Engineer: The target is 8-oxo-dGTP diphosphatase from Lactobacillaceae: MSKIQVVGAIIIKDHKLLAAQRASNRVLGGYWEFPGGKIEPSETPEAAMSRELKEEFGAKATVFEKFSIDGIAELEFGEVILHCYYVRLDSNISKTIAHDELRWVTPDEALALDWAPSDVAVIKALAKTGFNYEY

The starting antibody Fv, with heavy (HC) and light (LC) chains each numbered sequentially, is: VH: EVQLVESGAEVKKPGSSVKVSCKASGYIFKYSLMHWVRQAPGQGLEWMGGIDVLRGTAYYAQKFQGRVTITADESTSTAYMELSSLRSEDTAVYYCARQNLLIEGGMDVWGQGTTVTVSS VL: QSALTQPASVSGSLGQSVTISCTGTSSDVEDLVELSWYQQHPGKAPNLMIYEDKRAPGVSNRFSGSKSGNTASLTISGLQAEDEADYYCSSGAKNFKWVFGGGTKLTVL

A model of the two together, with the target as the first chain:
């Protein structure tokens, strides 16, 4: 069975998480997610994370440690595995090509959002931390 | 094997309704965006609407808003499309087509098509 | 008219290459998100050929897709008789909708 490897960014500022709503012209449009995307062949997860944030947000970022909980969604041929990393944005977000809304959320606000299936386990575990990560 | 099997051909009178079923097998049905696409004789493909089965929400092309209803029954892994107030220009082949909600891909599995003929 | 514009027909000789264009003409589709190509032979259901820049499983490497700005292209190289069919592009559209292009009939000479 094959596995699709995806990275997602945990961006925390002032005890709030940056949640991203998928654009309404995409599959899973309107669902909330950790911004990110597929890891390409021969690419490290950290490189994929930096590339995706540059592509989607036009942003420079520093990738920190991996969060301990992976997101998993079952497929007919295997699974999607989401690997989340703590990320600090080092520049402004200059574009949003893949998302209709970005929102800074508290843990309770995050748990009220309609998260993509692969992201649900991560946000449930992360919300317990209180979004206290220090870069 | 992923399959979509549609209900049989229908002959309808103007002003009536038709409900086409699409039974899915071989995958996790709730992770479906199930599309309905029709094709009139000699014409191109026309998207009518679809249903996000996981969320339970249907979306419609503006042309069909108010005349089409799309539903899904998870217990039977079946999607339905009902078109009301039929007229002769609704004569077409009606396809269901699956797009997986969780992975990038197009409409990768299609039903065999249901011919609906509207005649006076 | 469709918000995705395709030529009505294209033709090419056996062994040659053809390119079919698909242009987004409204703000709802001009980004060509989730852009896909479908082949349809007479009397058959459509068959997914290309999703974004990737071929569907089992599709010959003679088929390739590309996108630049508001225009996508399907290129078929080494034309064979069985490539004669109708070809449709499709795109995600704003407000959770989808659109098909008007279709292109490919004739193999």
């Amino acid at each position: 069975m094959s596995k699709i490897q995806v990275v997602g960014a945990i961006i925390i500022k002032d005890h709030k998480l940056l949640a991203a709503q998928r654009a309404s012209n995409r599959v899973l449009g309107g669902y909330w997610e950790f911004p990110g995307g597929k890891i390409e062949p021969s690419e490290t997860p950290e490189a994929a994370m930096s590339r995706e944030l540059k592509e989607e947000f036009g942003a420079k970022a520093t990738v920190f440690e991996k969060f301990s909980i992976d997101g998993i969604a079952e497929l007919e041929f295997g699974e999607v595995i989401l690997h989340c990393y703590y990320v600090r944005l080092d520049s402004n977000i200059s574009k949003t090509i893949a998302h209709d809304e970005l929102r800074w959320v508290t843990p309770d606000e995050a748990l009220a959002l309609d998260w993509a299936p692969s992201d649900v386990a991560v946000i449930k575990a992360l919300a317990k931390t209180g979004f206290n990560y220090e870069y | 094997e992923v399959q979509l099997v549609e209900s049989g051909a229908e002959v309808k009178k103007p002003g009536s309704s038709v409900k086409v079923s699409c039974k899915a097998s071989g995958y996790i049905f709730k992770y479906s965006l199930m599309h309905w696409v029709r094709q009139a004789p000699g014409q191109g493909l026309e998207w009518m609407g679809g249903i996000d089965v996981l969320r339970g929400t249907a979306y419609y092309a503006q042309k069909f808003q108010g005349r089409v209803t799309i539903t899904a029954d998870e217990s039977t892994s079946t999607a339905y499309m009902e078109l009301s107030s039929l007229r002769s220009e609704d004569t077409a082949v009606y396809y269901c087509a699956r797009q997986n909600l969780l992975i990038e891909g197009g409409m990768d599995v299609w039903g065999q098509g249901t011919t609906v003929t509207v005649s006076s | 008219q469709s918000a995705l514009t395709q030529p009505a027909s294209v033709s090419g000789s056996l062994g040659q290459s053809v390119t079919i264009s698909c242009t987004g003409t409204s703000s709802d589709v001009e980004d060509l998100v989730e852009l896909s190509w479908y082949q349809q032979h007479p009397g058959k259901a459509p068959n997914l050929m290309i999703y974004e820049d990737k071929r569907a499983p089992g599709v010959s490497n003679r088929f390739s897709g590309s996108k630049s700005g508001n225009t996508a292209s399907l290129t078929i190289s080494g034309l064979q008789a069985e490539d004669e069919a109708d070809y449709y592009c499709s795109s995600g559209a704003k407000n959770f909708k989808w659109v098909f292009g008007g279709g292109t009939k490919l004739t193999v000479l």

Analyst: All structures here are models, so every effect on binding is a prediction, not a measurement.

Engineer: What does HC Y31W+D52Q do? HC Tyr31 rests on target Pro117, and HC Asp52 hydrogen-bonds to target Tyr31.

Analyst: Computed binding goes down sharply, and no reliable complex emerges. Extra bulk or a disturbed hydrogen bond could be responsible. The start remains the running best.

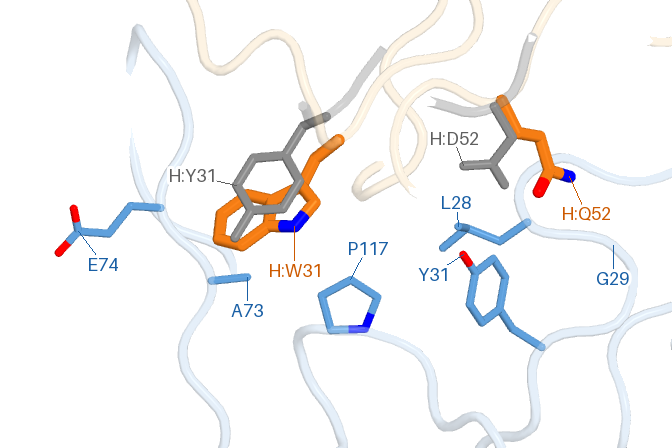
HC Y31W+D52Q near target Tyr31 and Pro117, with old side chains gray, new ones orange and target residues blue. These views use one predicted model apiece and draw its polar contacts as dashes; some don't hold up in repeat predictions, and the text doesn't count them.

Engineer: And LC V33N+G92Q? LC Val33 lies against target Asn25 and Arg26, while LC Gly92 grazes Asn25.

Analyst: The calculation strongly disfavors this mutant and cannot place it confidently. Either substitution might spoil the fit against that target loop.

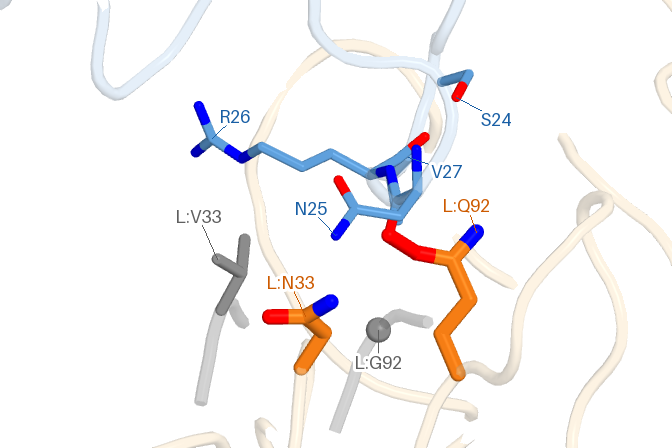
LC V33N+G92Q beside target Asn25, Arg26 and Val27.

Engineer: What about HC G105S + LC F96H? HC Gly105 has no stable target contact. LC Phe96 meets target Ser24, Gly29 and Gly30, with a backbone hydrogen bond to Ser24.

Analyst: It outperforms the start in silico and becomes the running best. LC His96 keeps all but the Gly30 contact, and HC Ser105 finds no steady partner. These contacts explain neither the gain nor which substitution supplies it.

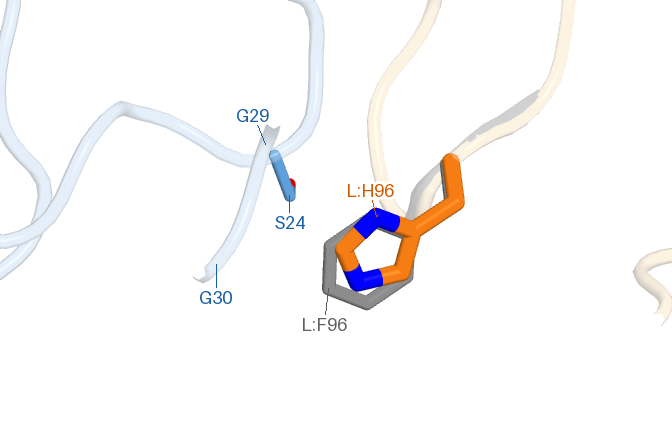
LC F96H with target Ser24, Gly29 and Gly30.

Engineer: How does HC I28N+N100M fare? HC Ile28 leans on target Glu74, and HC Asn100 hydrogen-bonds to target Glu76.

Analyst: It is a better predicted binder, and both substitutions carry forward. Both new residues only brush Glu76, and the methionine also skims target Val27. Glu76 loses its contact with HC Val2 and no longer sits near HC Asp108, so reduced charge repulsion may contribute.

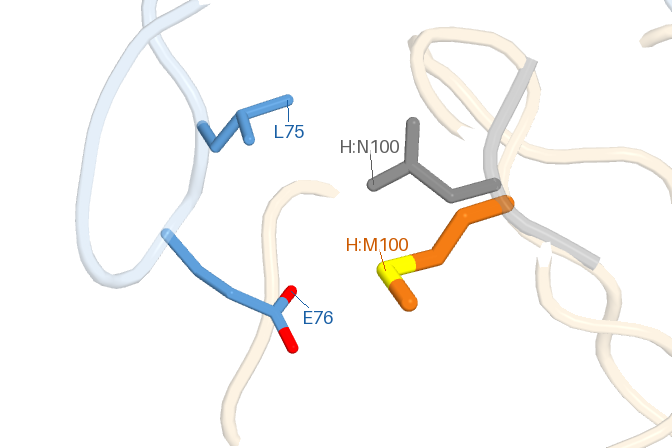
HC N100M near target Leu75 and Glu76.

Engineer: Take HC I103M+E104L, in CDR-H3. The isoleucine nestles against target Ile4 and Leu75, and the glutamate lightly contacts target Val27 and Lys38.

Analyst: This mutant underperforms the running best in silico. HC Met103 keeps the same partners, HC Leu104 just reaches Lys38, and LC His96 gains a hydrogen bond to the target Gly29 backbone. Removing a negative charge near the lysine may cost something, though the methionine could also be at fault.

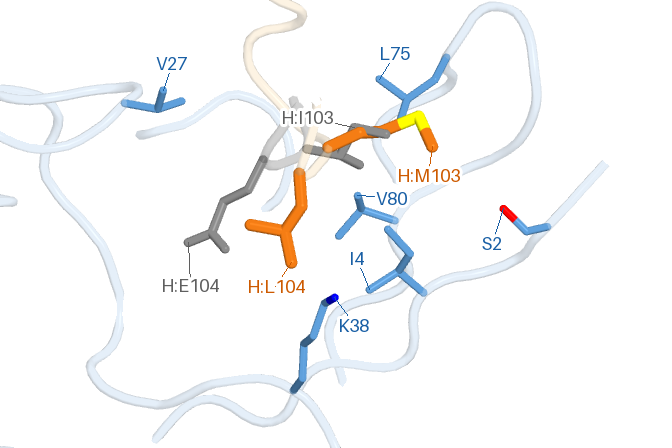
HC I103M+E104L among target Ile4, Val27, Lys38 and Leu75.

Engineer: What happens with HC D52L + LC K94Y? The aspartate bonds to target Tyr31, while the lysine skims target Ser24 and Asn25.

Analyst: It is a far poorer predicted binder, with no dependable pose. Leucine's side chain cannot accept a hydrogen bond, a plausible cause, but its effect is not separated from the LC substitution's.

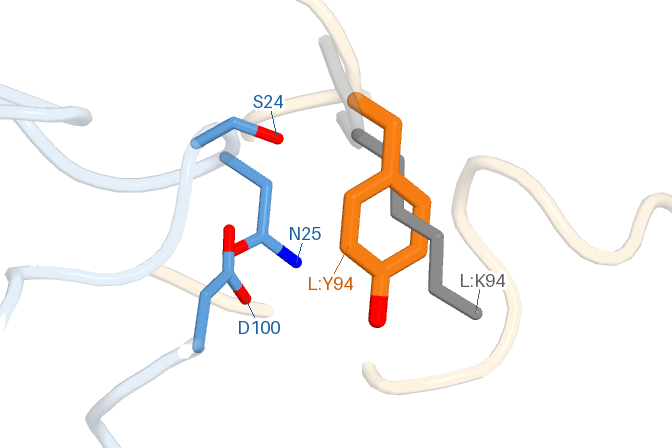
LC K94Y near target Ser24, Asn25 and Asp100.

Engineer: And LC A93G+H96L, in CDR-L3? The alanine grazes target Ser24 and Asn25, and the histidine sits against target Ser24 and Gly29.

Analyst: Computed binding goes down steeply, and the placement becomes uncertain. Glycine may loosen the CDR, or this site may prefer a flat ring, like phenylalanine's or histidine's, to branched leucine.

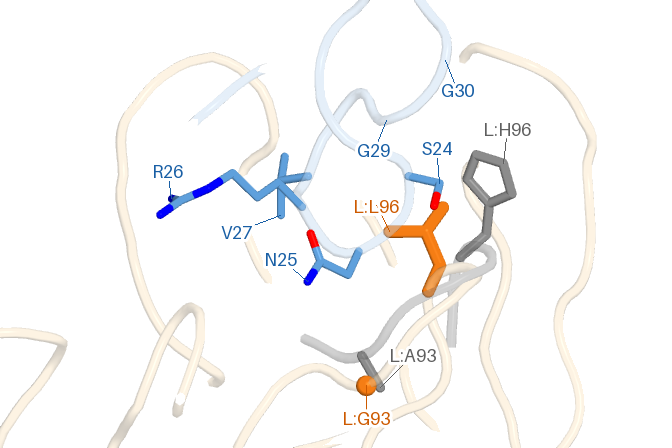
LC A93G+H96L alongside target Ser24, Asn25 and Gly29.

Engineer: What does the reversion HC N28I do alone? HC Asn28 has only a glancing contact with target Glu76.

Analyst: The calculation disfavors it, so asparagine stays. Isoleucine again lies against target Glu74, and a polar residue probably suits this acidic patch better. That suggests I28N contributes to the earlier paired gain.

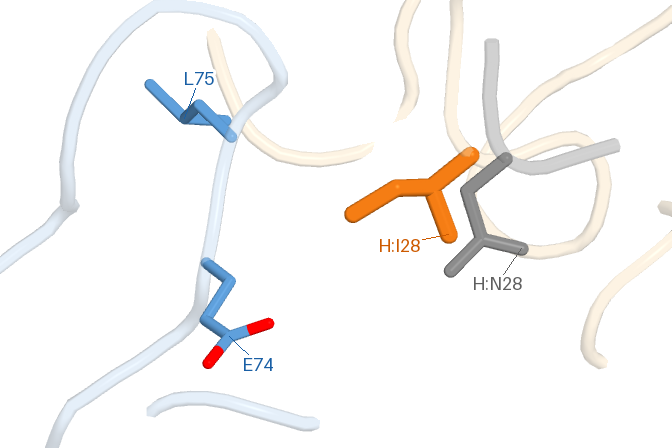
HC N28I beside target Glu74 and Leu75.

Engineer: How about HC Q99S? This CDR-H3 glutamine just reaches target Val27.

Analyst: It underperforms by a wide margin in silico. Serine makes no lasting target contact, while LC His96 gains a hydrogen bond to the target Gly29 backbone. The contacts do not explain so large a loss; perhaps glutamine supports the shape of CDR-H3.

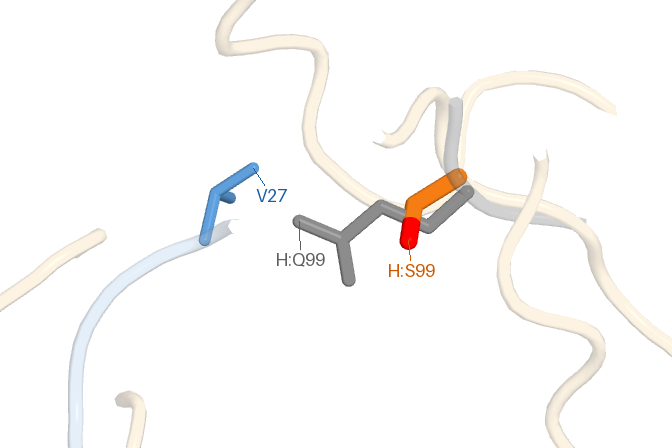
HC Q99S near target Val27.

Engineer: Consider HC L102W + LC E34R. The leucine rests on target Leu75 and Pro117. The glutamate lies along target Arg26 and Val27 and hydrogen-bonds to the Val27 backbone.

Analyst: The pair is heavily disfavored by the calculation. Tryptophan adds target Leu28, while HC Leu101 and Ile103 pick up target Tyr31 and Phe77, respectively. However, LC Arg34 loses the hydrogen bond, and LC Val33 loses Arg26. Placing a positive charge beside Arg26 may outweigh the added packing, or tryptophan may fit poorly.

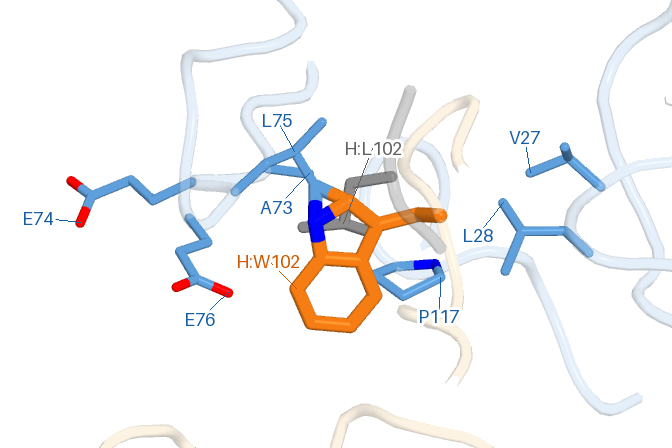
HC L102W among target Leu28, Leu75 and Pro117.

Engineer: And HC L102P alone, at that same contact with target Leu75 and Pro117?

Analyst: Computed binding goes far down, leaving no trustworthy pose. Proline likely shortens the hydrophobic reach and distorts the CDR-H3 backbone.

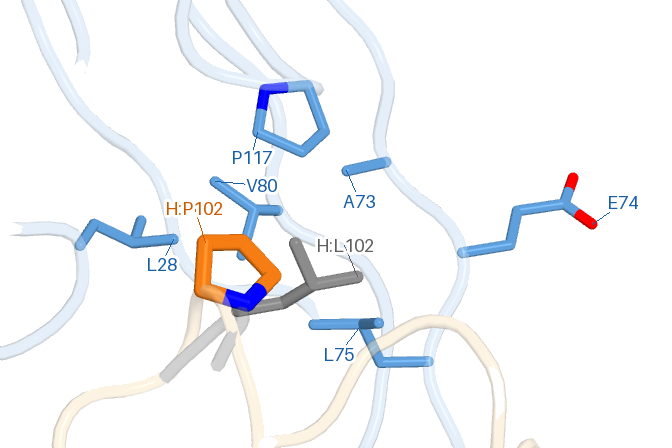
HC L102P with target Leu28, Leu75 and Pro117.

Engineer: What of HC M100H? The methionine lightly touches target Val27 and Glu76.

Analyst: Computed binding goes up, making this the running best. Histidine keeps those light contacts and also brushes target Leu75. Glu76 gains a hydrogen bond from the HC Asn28 backbone and loses its salt bridge to HC Arg98. The benefit may come from this rearrangement around Glu76.

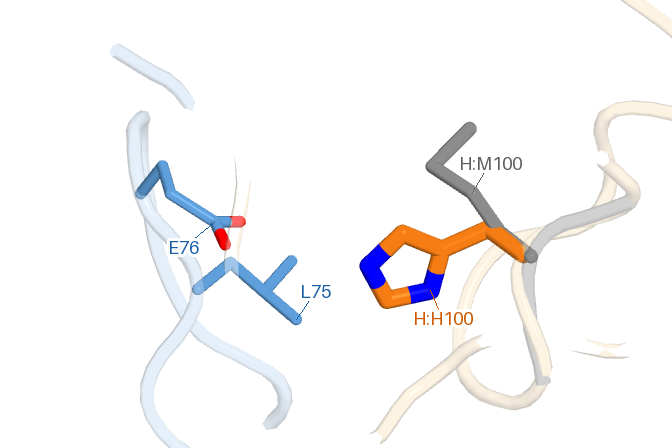
HC M100H next to target Leu75 and Glu76.

Engineer: How does HC Y27E+D52S compare? HC Tyr27 grazes target Glu76, and HC Asp52 both presses against and hydrogen-bonds to target Tyr31.

Analyst: It is a much poorer predicted binder. HC Ser52 hardly reaches the target tyrosine, HC Glu27 has no steady partner, and HC Asn28 loses its bond, although HC His100 settles against target Leu75. Every mutant replacing Asp52 so far fares badly, which suggests its hydrogen bond matters, but each carries a second substitution.

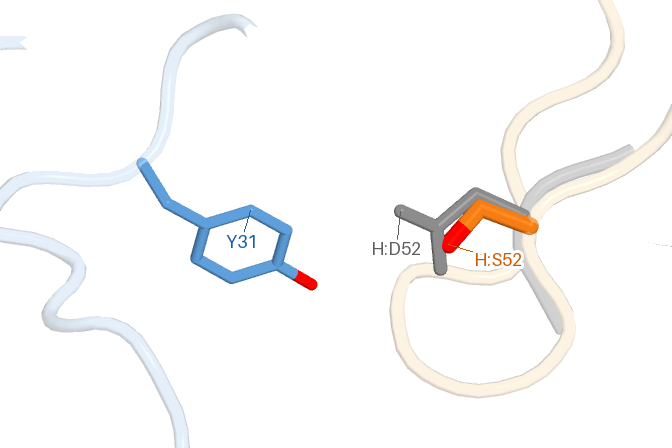
HC D52S beside target Tyr31.

Engineer: What about LC G92M by itself? The glycine makes slight contact with target Asn25.

Analyst: It greatly underperforms in silico, with no convincing placement. Together with the mutant carrying glutamine here, this suggests there is little room for a long side chain.

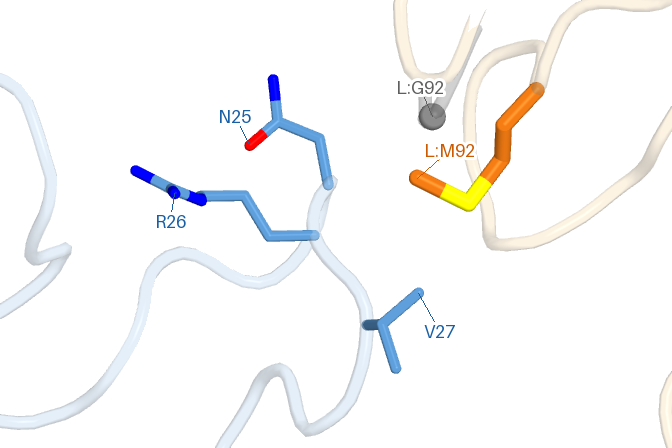
LC G92M near target Asn25, Arg26 and Val27.

Engineer: And HC G26D+R55T? The glycine skims target Glu76 and Phe77. The arginine lies on target Tyr31, hydrogen-bonds to the target Gly30 backbone and forms a salt bridge with target Asp114.

Analyst: The calculation disfavors it. HC Thr55 keeps only the tyrosine contact, and HC Asp26 grazes Glu76, which regains HC Arg98 but loses its bond to HC Asn28. Losing the polar contacts of HC Arg55, or bringing two acids together, could explain the decline.

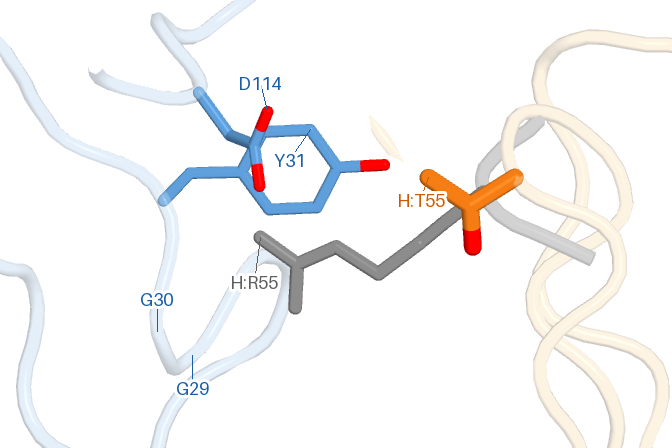
HC R55T with target Gly30, Tyr31 and Asp114.

Engineer: Which design is best overall?

Analyst: The one carrying HC I28N+N100H+G105S and LC F96H, a far better predicted binder than the start, with a confidently modeled interface: VH: EVQLVESGAEVKKPGSSVKVSCKASGYNFKYSLMHWVRQAPGQGLEWMGGIDVLRGTAYYAQKFQGRVTITADESTSTAYMELSSLRSEDTAVYYCARQHLLIESGMDVWGQGTTVTVSS VL: QSALTQPASVSGSLGQSVTISCTGTSSDVEDLVELSWYQQHPGKAPNLMIYEDKRAPGVSNRFSGSKSGNTASLTISGLQAEDEADYYCSSGAKNHKWVFGGGTKLTVL

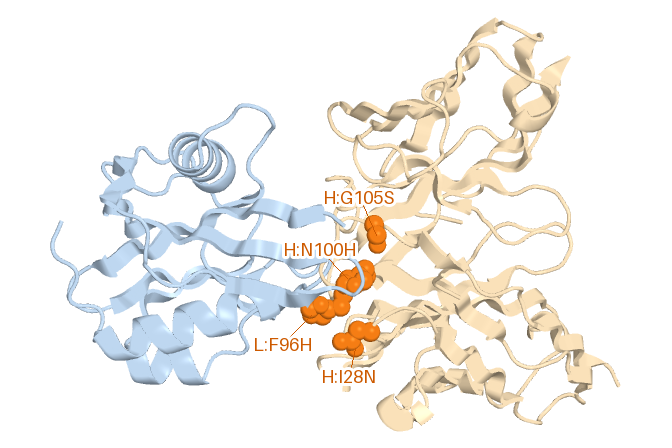
The whole final complex, with the target pale blue, the binder pale orange and side chains that differ from the start as orange spheres.

Engineer: So what does this target want from a binder?

Analyst: The predictions favor aliphatic side chains at HC 101 to 103, against target Leu28, Leu75, Pro117 and Ile4, with the clearest case for HC Leu102. They favor keeping HC Asp52, Leu54 and Arg55 around target Tyr31, supplying a hydrogen bond, packing and a salt bridge to target Asp114, with HC Tyr31 on Pro117. Near target Glu76, they prefer polar HC Asn28 and His100.

Along the target loop from Ser24 to Gly30, the favored design has compact LC Val33, acidic LC Glu34, tiny LC Gly92 and a ring at LC 96, with backbone hydrogen bonds from LC Asn95 and His96.

Single substitutions argue against proline at HC 102, serine at HC 99, isoleucine at HC 28 and bulk at LC 92. Paired ones warn, less conclusively, against a positive charge beside target Arg26 or added acids near Glu76. Even positions that scarcely meet the target can matter greatly to predicted binding.